# Side-chain preferences of a minibinder against a MADF domain-containing protein

An arginine projects from one of the target's helices, with two more arginines on the turns that follow, and the starting binder meets it with a salt bridge, hydrogen bonds and side-chain packing. The target is a MADF domain-containing protein from Obtectomera, and the binder is a three-helix miniprotein of 65 residues.

Target sequence: MWSNARELEFLEAYQRESILWNPKDARYKDKQLVHDAWLRISSDLDIPVEELKKKRDSLLATYRNHRRKVRLSLQSGAGAGSVYKPFWFAYDCMNSFLHDAVTSRKTLNTDTQVTKYLFPYMKPLI

Starting binder sequence: MSVEEIHDLIIALIKEFRETYKDPEIDSVLEDYRFRLYMTDDEEEIVRIGKEALKYMIKMKKKKQ

Computed backbone of the complex, before any changes:
């Protein structure tokens, strides 16, 4: 079903529907327009919306993991030759339009404080 | 747990919640939280968005009981 070529085709269609990913779009999160955007992609690719959303989530998760590896390699003081270079067919495509939408500002909170703060909210759900 | 492990756990909780209740209104809200979590590396934002998502799921779980 999903080849790399089909995934890139999806990413090109997704990029054109900025309402789905760009918080600076004036229509961002308008539920009807978001629904319409997904239907257009579904029609163009002949793939059900539910499957497209699963693929979007998979691609975003992979993109985030690669982005983190790049960021961490820069923070470790790695030289230019040792900076992590994603070897993933979709990275350059996704980065080309998601780079400015991503928030990368580092906080100073410790992992222990965050765990203790959020755990009471996680516990009831498990 | 690290912040990144917490991030991944919240994503997993959203997925499980969606599969358990299969409510389109709830799914729409949870999809937005998941997207926002994928779009941030900022620990302060992970905590803020994560807390909102967790509180929403607790609220909706109570409504379904």

That arginine is R64, and its neighbours are R67 and R68, with R71 just beyond. The binder's first helix and the loop after its second face this basic patch. Its second helix lies against target W21, L60 and A61, and its third against a largely nonpolar stretch from V114 to L125.

All structures here are models, and every verdict on binding comes from computation, not experiment. Each round modifies the best design so far, called the parent, and is compared with it.

## 1. Position 28

The first substitution is S to E at position 28, in the second helix, where the serine only grazes target K31. It is predicted to be helpful, and this design becomes the parent. The glutamate also makes little contact, so the gain may reflect longer-range attraction to the lysine.

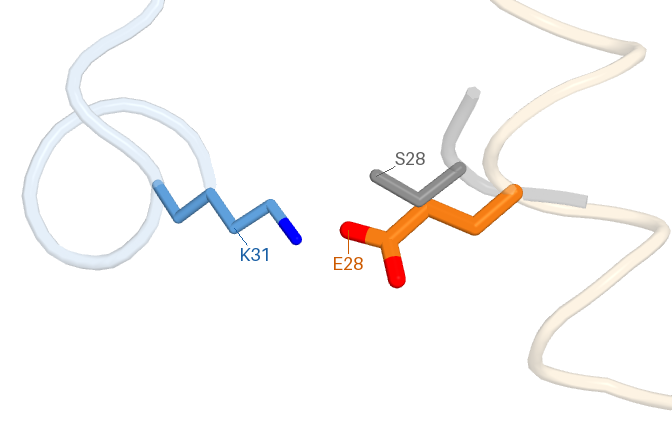
S to E at position 28 beside target K31, with the old side chain gray, the new one orange and target residues blue. The close-ups each come from a single predicted structure, whose polar contacts are dashed; the text follows the consensus of the predictions, so the two can differ.

## 2. Position 43

E to D at position 43 shortens a third-helix side chain that brushes target K106, T107 and N109. The modelled interaction is about as strong as before, so the parent stays. The aspartate lies against target L108 and hydrogen-bonds to its backbone, without evident benefit.

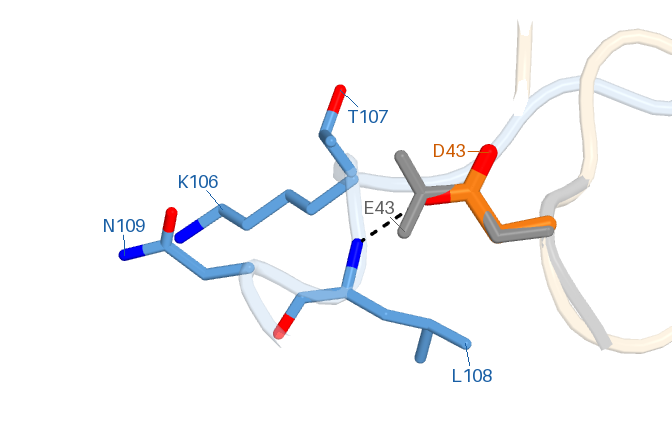
E to D at position 43, with target K106, T107, L108 and N109.

## 3. Positions 51 and 54

This round combines K to A at position 51 with L to F at position 54, both in the third helix. The lysine hydrogen-bonds to target Y117 and rests on Y117, L118 and Y121, while the leucine contacts Y121, M122 and L125. Together they are predicted to be harmless, and the parent is retained. The alanine keeps only L118, whereas the phenylalanine keeps all three partners. The lysine's hydrogen bond may be dispensable, or the larger ring may offset its loss.

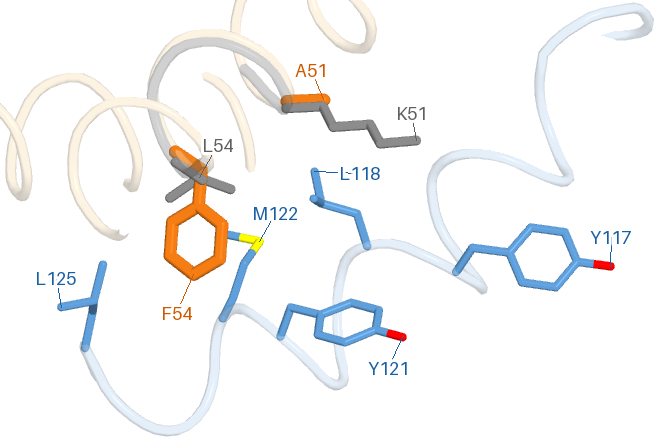
K to A at position 51 and L to F at position 54, with target Y117, L118, Y121, M122 and L125.

## 4. Position 47

V to I at position 47 enlarges a third-helix residue that sits on target V114, Y117 and L118. Predicted binding hardly moves, and the parent stands. Isoleucine touches the same residues, while binder K51 loses contact with Y117. The patch seems to accommodate an extra carbon without rewarding it.

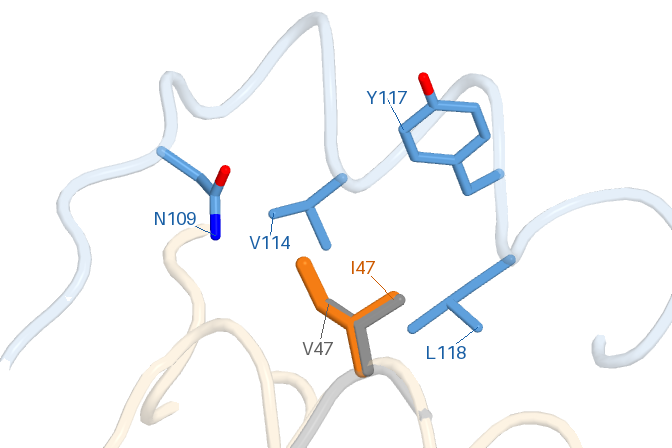
V to I at position 47, with target N109, V114, Y117 and L118.

## 5. Positions 41 and 54

Here D to Y at position 41 accompanies L to M at position 54. The aspartate, in the loop after the second helix, forms a salt bridge with target R71, contacts R68 and S104, and shares a backbone hydrogen bond with T103. The leucine lies on target Y121, M122 and L125.

The modelled interaction gets much weaker, and both substitutions are dropped. The methionine keeps the leucine's contacts and adds target L118. The tyrosine lies against target R64, R67 and V102, but the salt bridge is gone, and binder residues 39, 41 and 45 lose their hydrogen bonds to T103. Position 41 is therefore the likelier cause, although this round cannot separate the two.

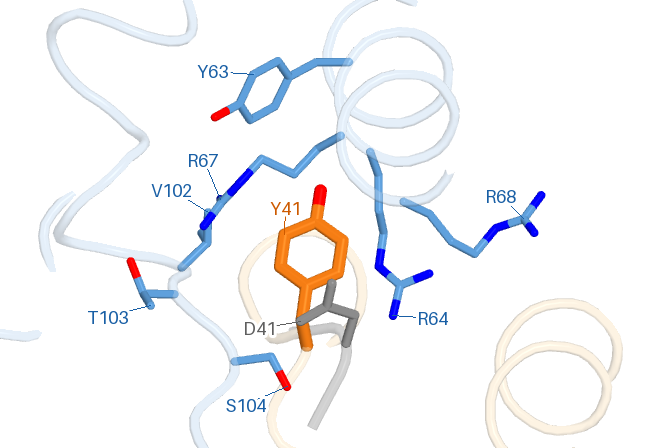
D to Y at position 41, with target Y63, R64, R67, R68, V102, T103 and S104.

## 6. Position 2

S to N at position 2 alters a residue ahead of the first helix that scarcely reaches target D111. It is predicted to be harmless and is not carried forward. The asparagine is equally peripheral, which probably explains the indifference.

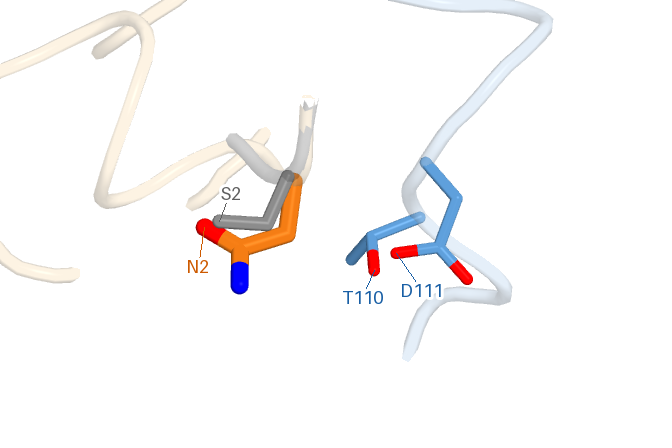
S to N at position 2, with target T110 and D111.

## 7. Position 58

Late in the third helix, I to L at position 58 replaces a side chain that covers target Y121, P124 and L125. The modelled interaction holds steady, leaving the parent in place. Leucine covers the same residues, suggesting that the position of the branch matters little here.

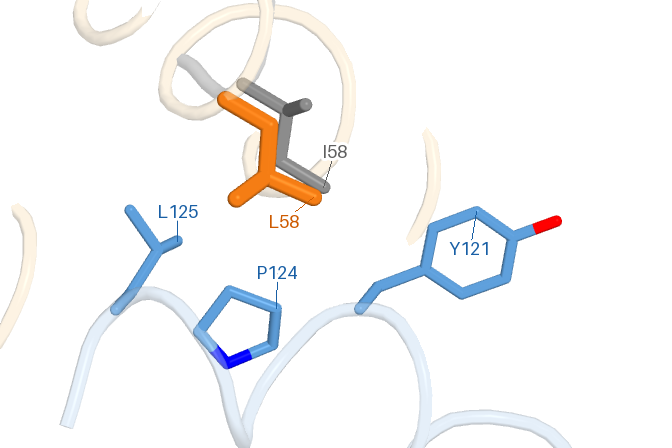
I to L at position 58, with target Y121, P124 and L125.

## 8. Position 4

E to D at position 4 shortens a first-helix acid that forms salt bridges with target R64 and R68. Predicted strength is essentially unchanged, and the parent remains. The aspartate pairs with R64 and R71 while still touching R68. With several arginines close together, an acid of either length can apparently find partners.

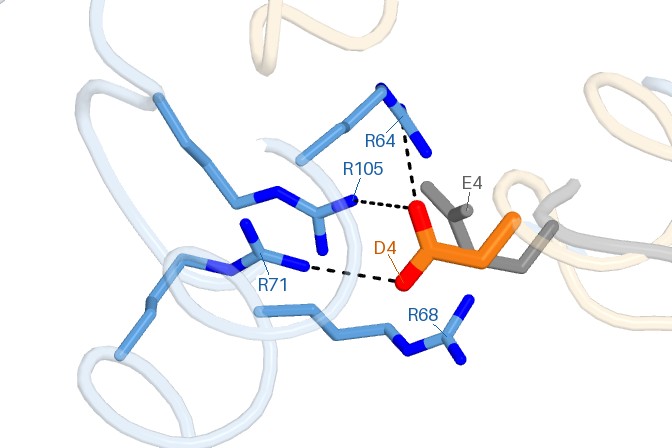
E to D at position 4, with target R64, R68, R71 and R105.

## 9. Position 32

The next substitution is D to A at position 32, where the second helix makes a salt bridge with target K29. This is predicted to be harmless, though it does not displace the parent. The alanine has no consistent target contact. Salt bridges exposed to water often contribute little, and this may be one of them.

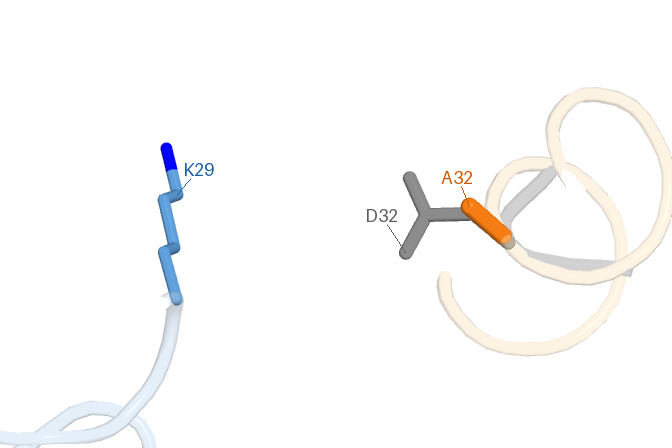
D to A at position 32, with target K29.

## 10. Position 38

Y to M at position 38 exchanges a second-helix ring that rests on target D57, L60 and A61. The modelled interaction gets weaker, so the tyrosine stays. Methionine no longer reaches A61, and binder M39 and E45 lose hydrogen bonds to target T103. A flexible chain may seat this end of the helix less well than a flat ring.

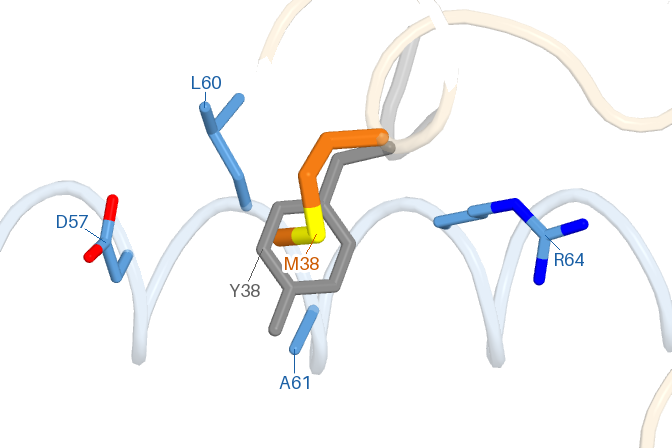
Y to M at position 38, with target D57, L60, A61 and R64.

## 11. Position 41

D to E at position 41 lengthens the loop acid that pairs with target R71 and bonds through its backbone to T103. The prediction is neutral, and the parent is kept. Glutamate preserves both links and adds a salt bridge to target R67. Set beside round 5, this suggests that charge matters more here than exact length.

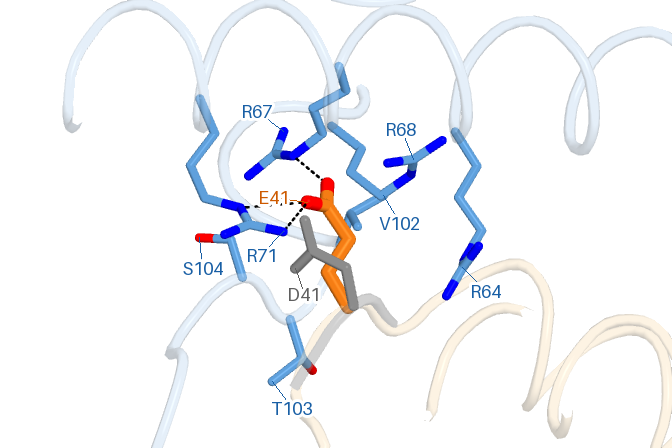
D to E at position 41, with target R64, R67, R68, R71, V102, T103 and S104.

## 12. Position 37

L to E at position 37 changes a second-helix residue that only skims target R64. The substitution is predicted to be very harmful and is discarded. No reliable bound arrangement emerges, so contacts cannot explain the loss. Possibly the leucine supports the binder's own helix packing, which a charge would disturb.

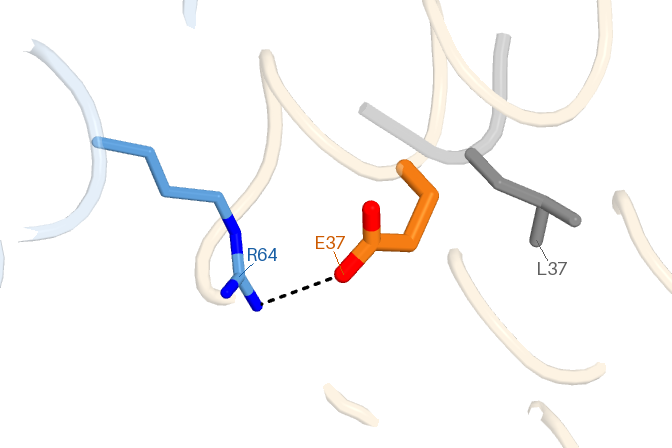
L to E at position 37, with target R64.

## 13. Position 4

E to I at position 4 puts a hydrocarbon in place of the acid paired with target R64 and R68. The modelled interaction weakens sharply, and the parent is unchanged. The binder can no longer be placed on the target with confidence. Since aspartate is tolerated here, losing the negative charge is the likely cause.

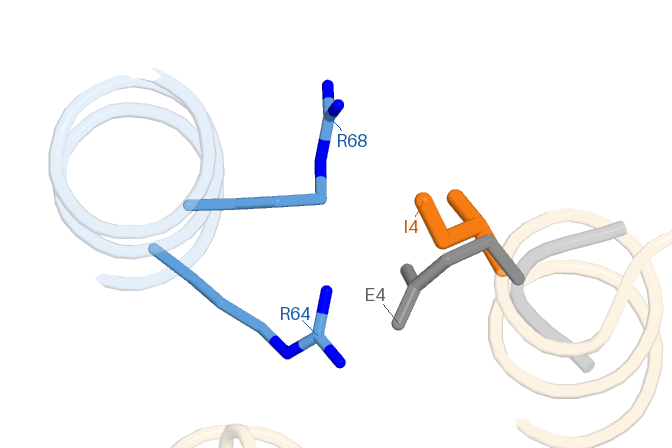
E to I at position 4, with target R64 and R68.

## 14. Positions 38 and 44

This round joins Y to H at position 38 with E to A at position 44. The tyrosine contacts target D57, L60 and A61, and the glutamate, early in the third helix, touches target T107. The modelled interaction gets stronger, and the new parent carries both substitutions.

The histidine keeps L60 and A61, leaves D57, and hydrogen-bonds through its backbone to target R67. Binder D41 also gains a salt bridge to R67, while the alanine makes no lasting target contact. This round alone cannot apportion the credit.

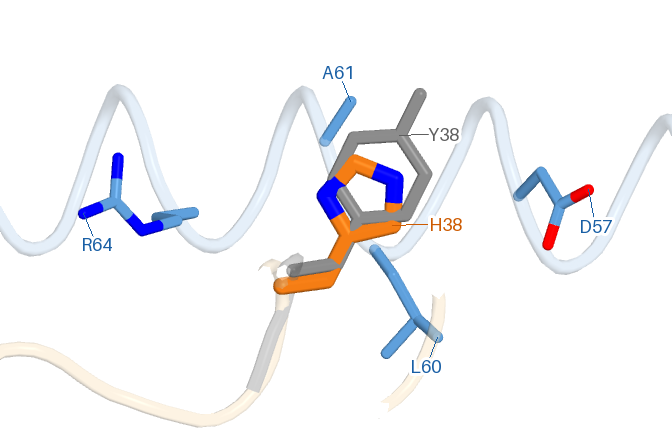
Y to H at position 38, with target D57, L60, A61 and R64.

## 15. Position 38

H to Y at position 38 restores the original ring while keeping A44, replacing the histidine that sits on target L60 and A61. The reversal is predicted to be harmful, so the histidine stays. Tyrosine regains target D57, but the backbone bond to R67 disappears, as does one from binder L37 to target R64.

Histidine thus makes a contribution of its own. Given the methionine result, a compact ring may fit best, perhaps by letting the backbone settle against the arginines.

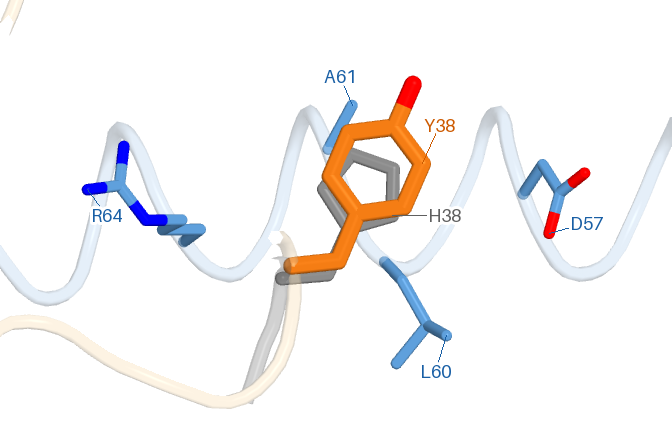
H to Y at position 38, with target D57, L60, A61 and R64.

## 16. Position 43

E to D at position 43 is now applied to a parent in which the glutamate forms a salt bridge with target R105. The modelled interaction gets weaker, and the glutamate is retained. The aspartate hydrogen-bonds to target T107 instead, and the backbone bonds from binder L37 and H38 to target R64 and R67 are lost. The same substitution is neutral in round 2, plausibly because that parent has no R105 bridge to lose.

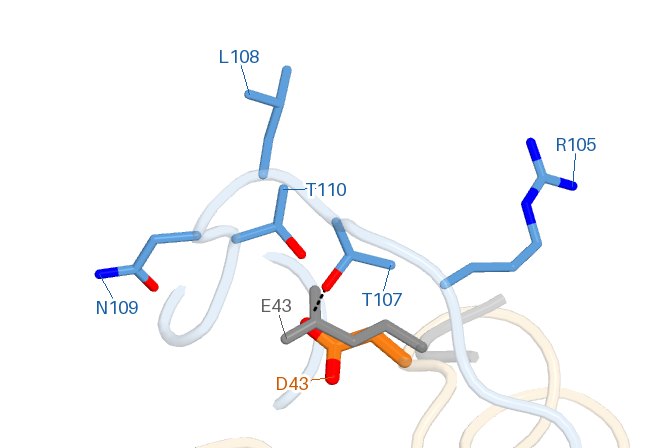
E to D at position 43, with target R105, T107, L108, N109 and T110.

## 17. Position 34

R to Q at position 34 replaces a second-helix arginine that forms a salt bridge with target D57. It is predicted to be helpful and is carried forward. The glutamine hardly touches D57, while binder E4 regains its salt bridge to target R68. Removing a positive charge near so basic a surface may be worth more than the lost ion pair.

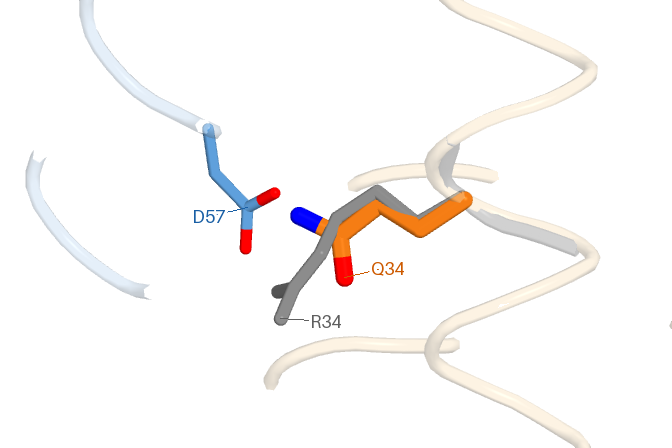
R to Q at position 34, with target D57.

## The resulting design

The best design overall comes from round 17 and differs from the start by E28, Q34, H38 and A44. Its modelled interaction is far stronger than the starting one, and its interface is predicted with confidence.

Final binder sequence: MSVEEIHDLIIALIKEFRETYKDPEIDEVLEDYQFRLHMTDDEAEIVRIGKEALKYMIKMKKKKQ

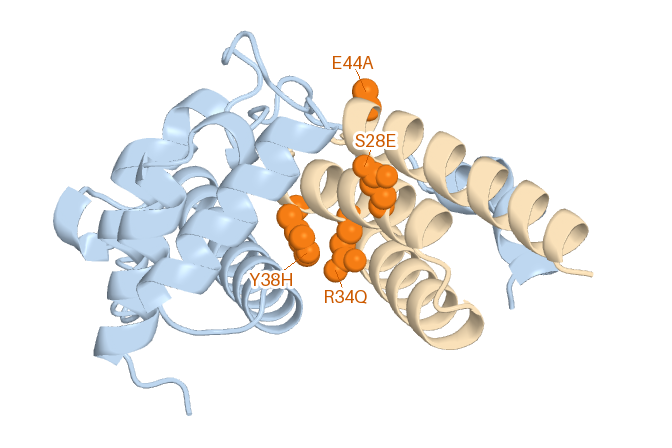
The final complex, with the target pale blue, the binder pale orange and the side chains that differ from the start as orange spheres.

## What the target asks of a binder

The predictions favor acids facing the target's arginines: glutamate or aspartate at binder positions 4 and 41, and glutamate at 43, where it can reach target R105. They also favor glutamate at 28, near target K31, and glutamine over arginine at 34.

Against target L60 and A61, the predicted preference at binder position 38 is histidine, then tyrosine, then methionine. Binder F35 and M39 supply neighbouring nonpolar contacts, though neither is varied here. Binder positions 47, 54 and 58 cover the target's V114 to L125 stretch with hydrophobic side chains, and similar replacements bring no predicted gain.

The predictions argue against a hydrocarbon at binder position 4, an acid in place of L37 and, less certainly, a bulky aromatic at 41. Designs that lose backbone hydrogen bonds to target T103 also fare worse in the models, so that pairing appears worth preserving.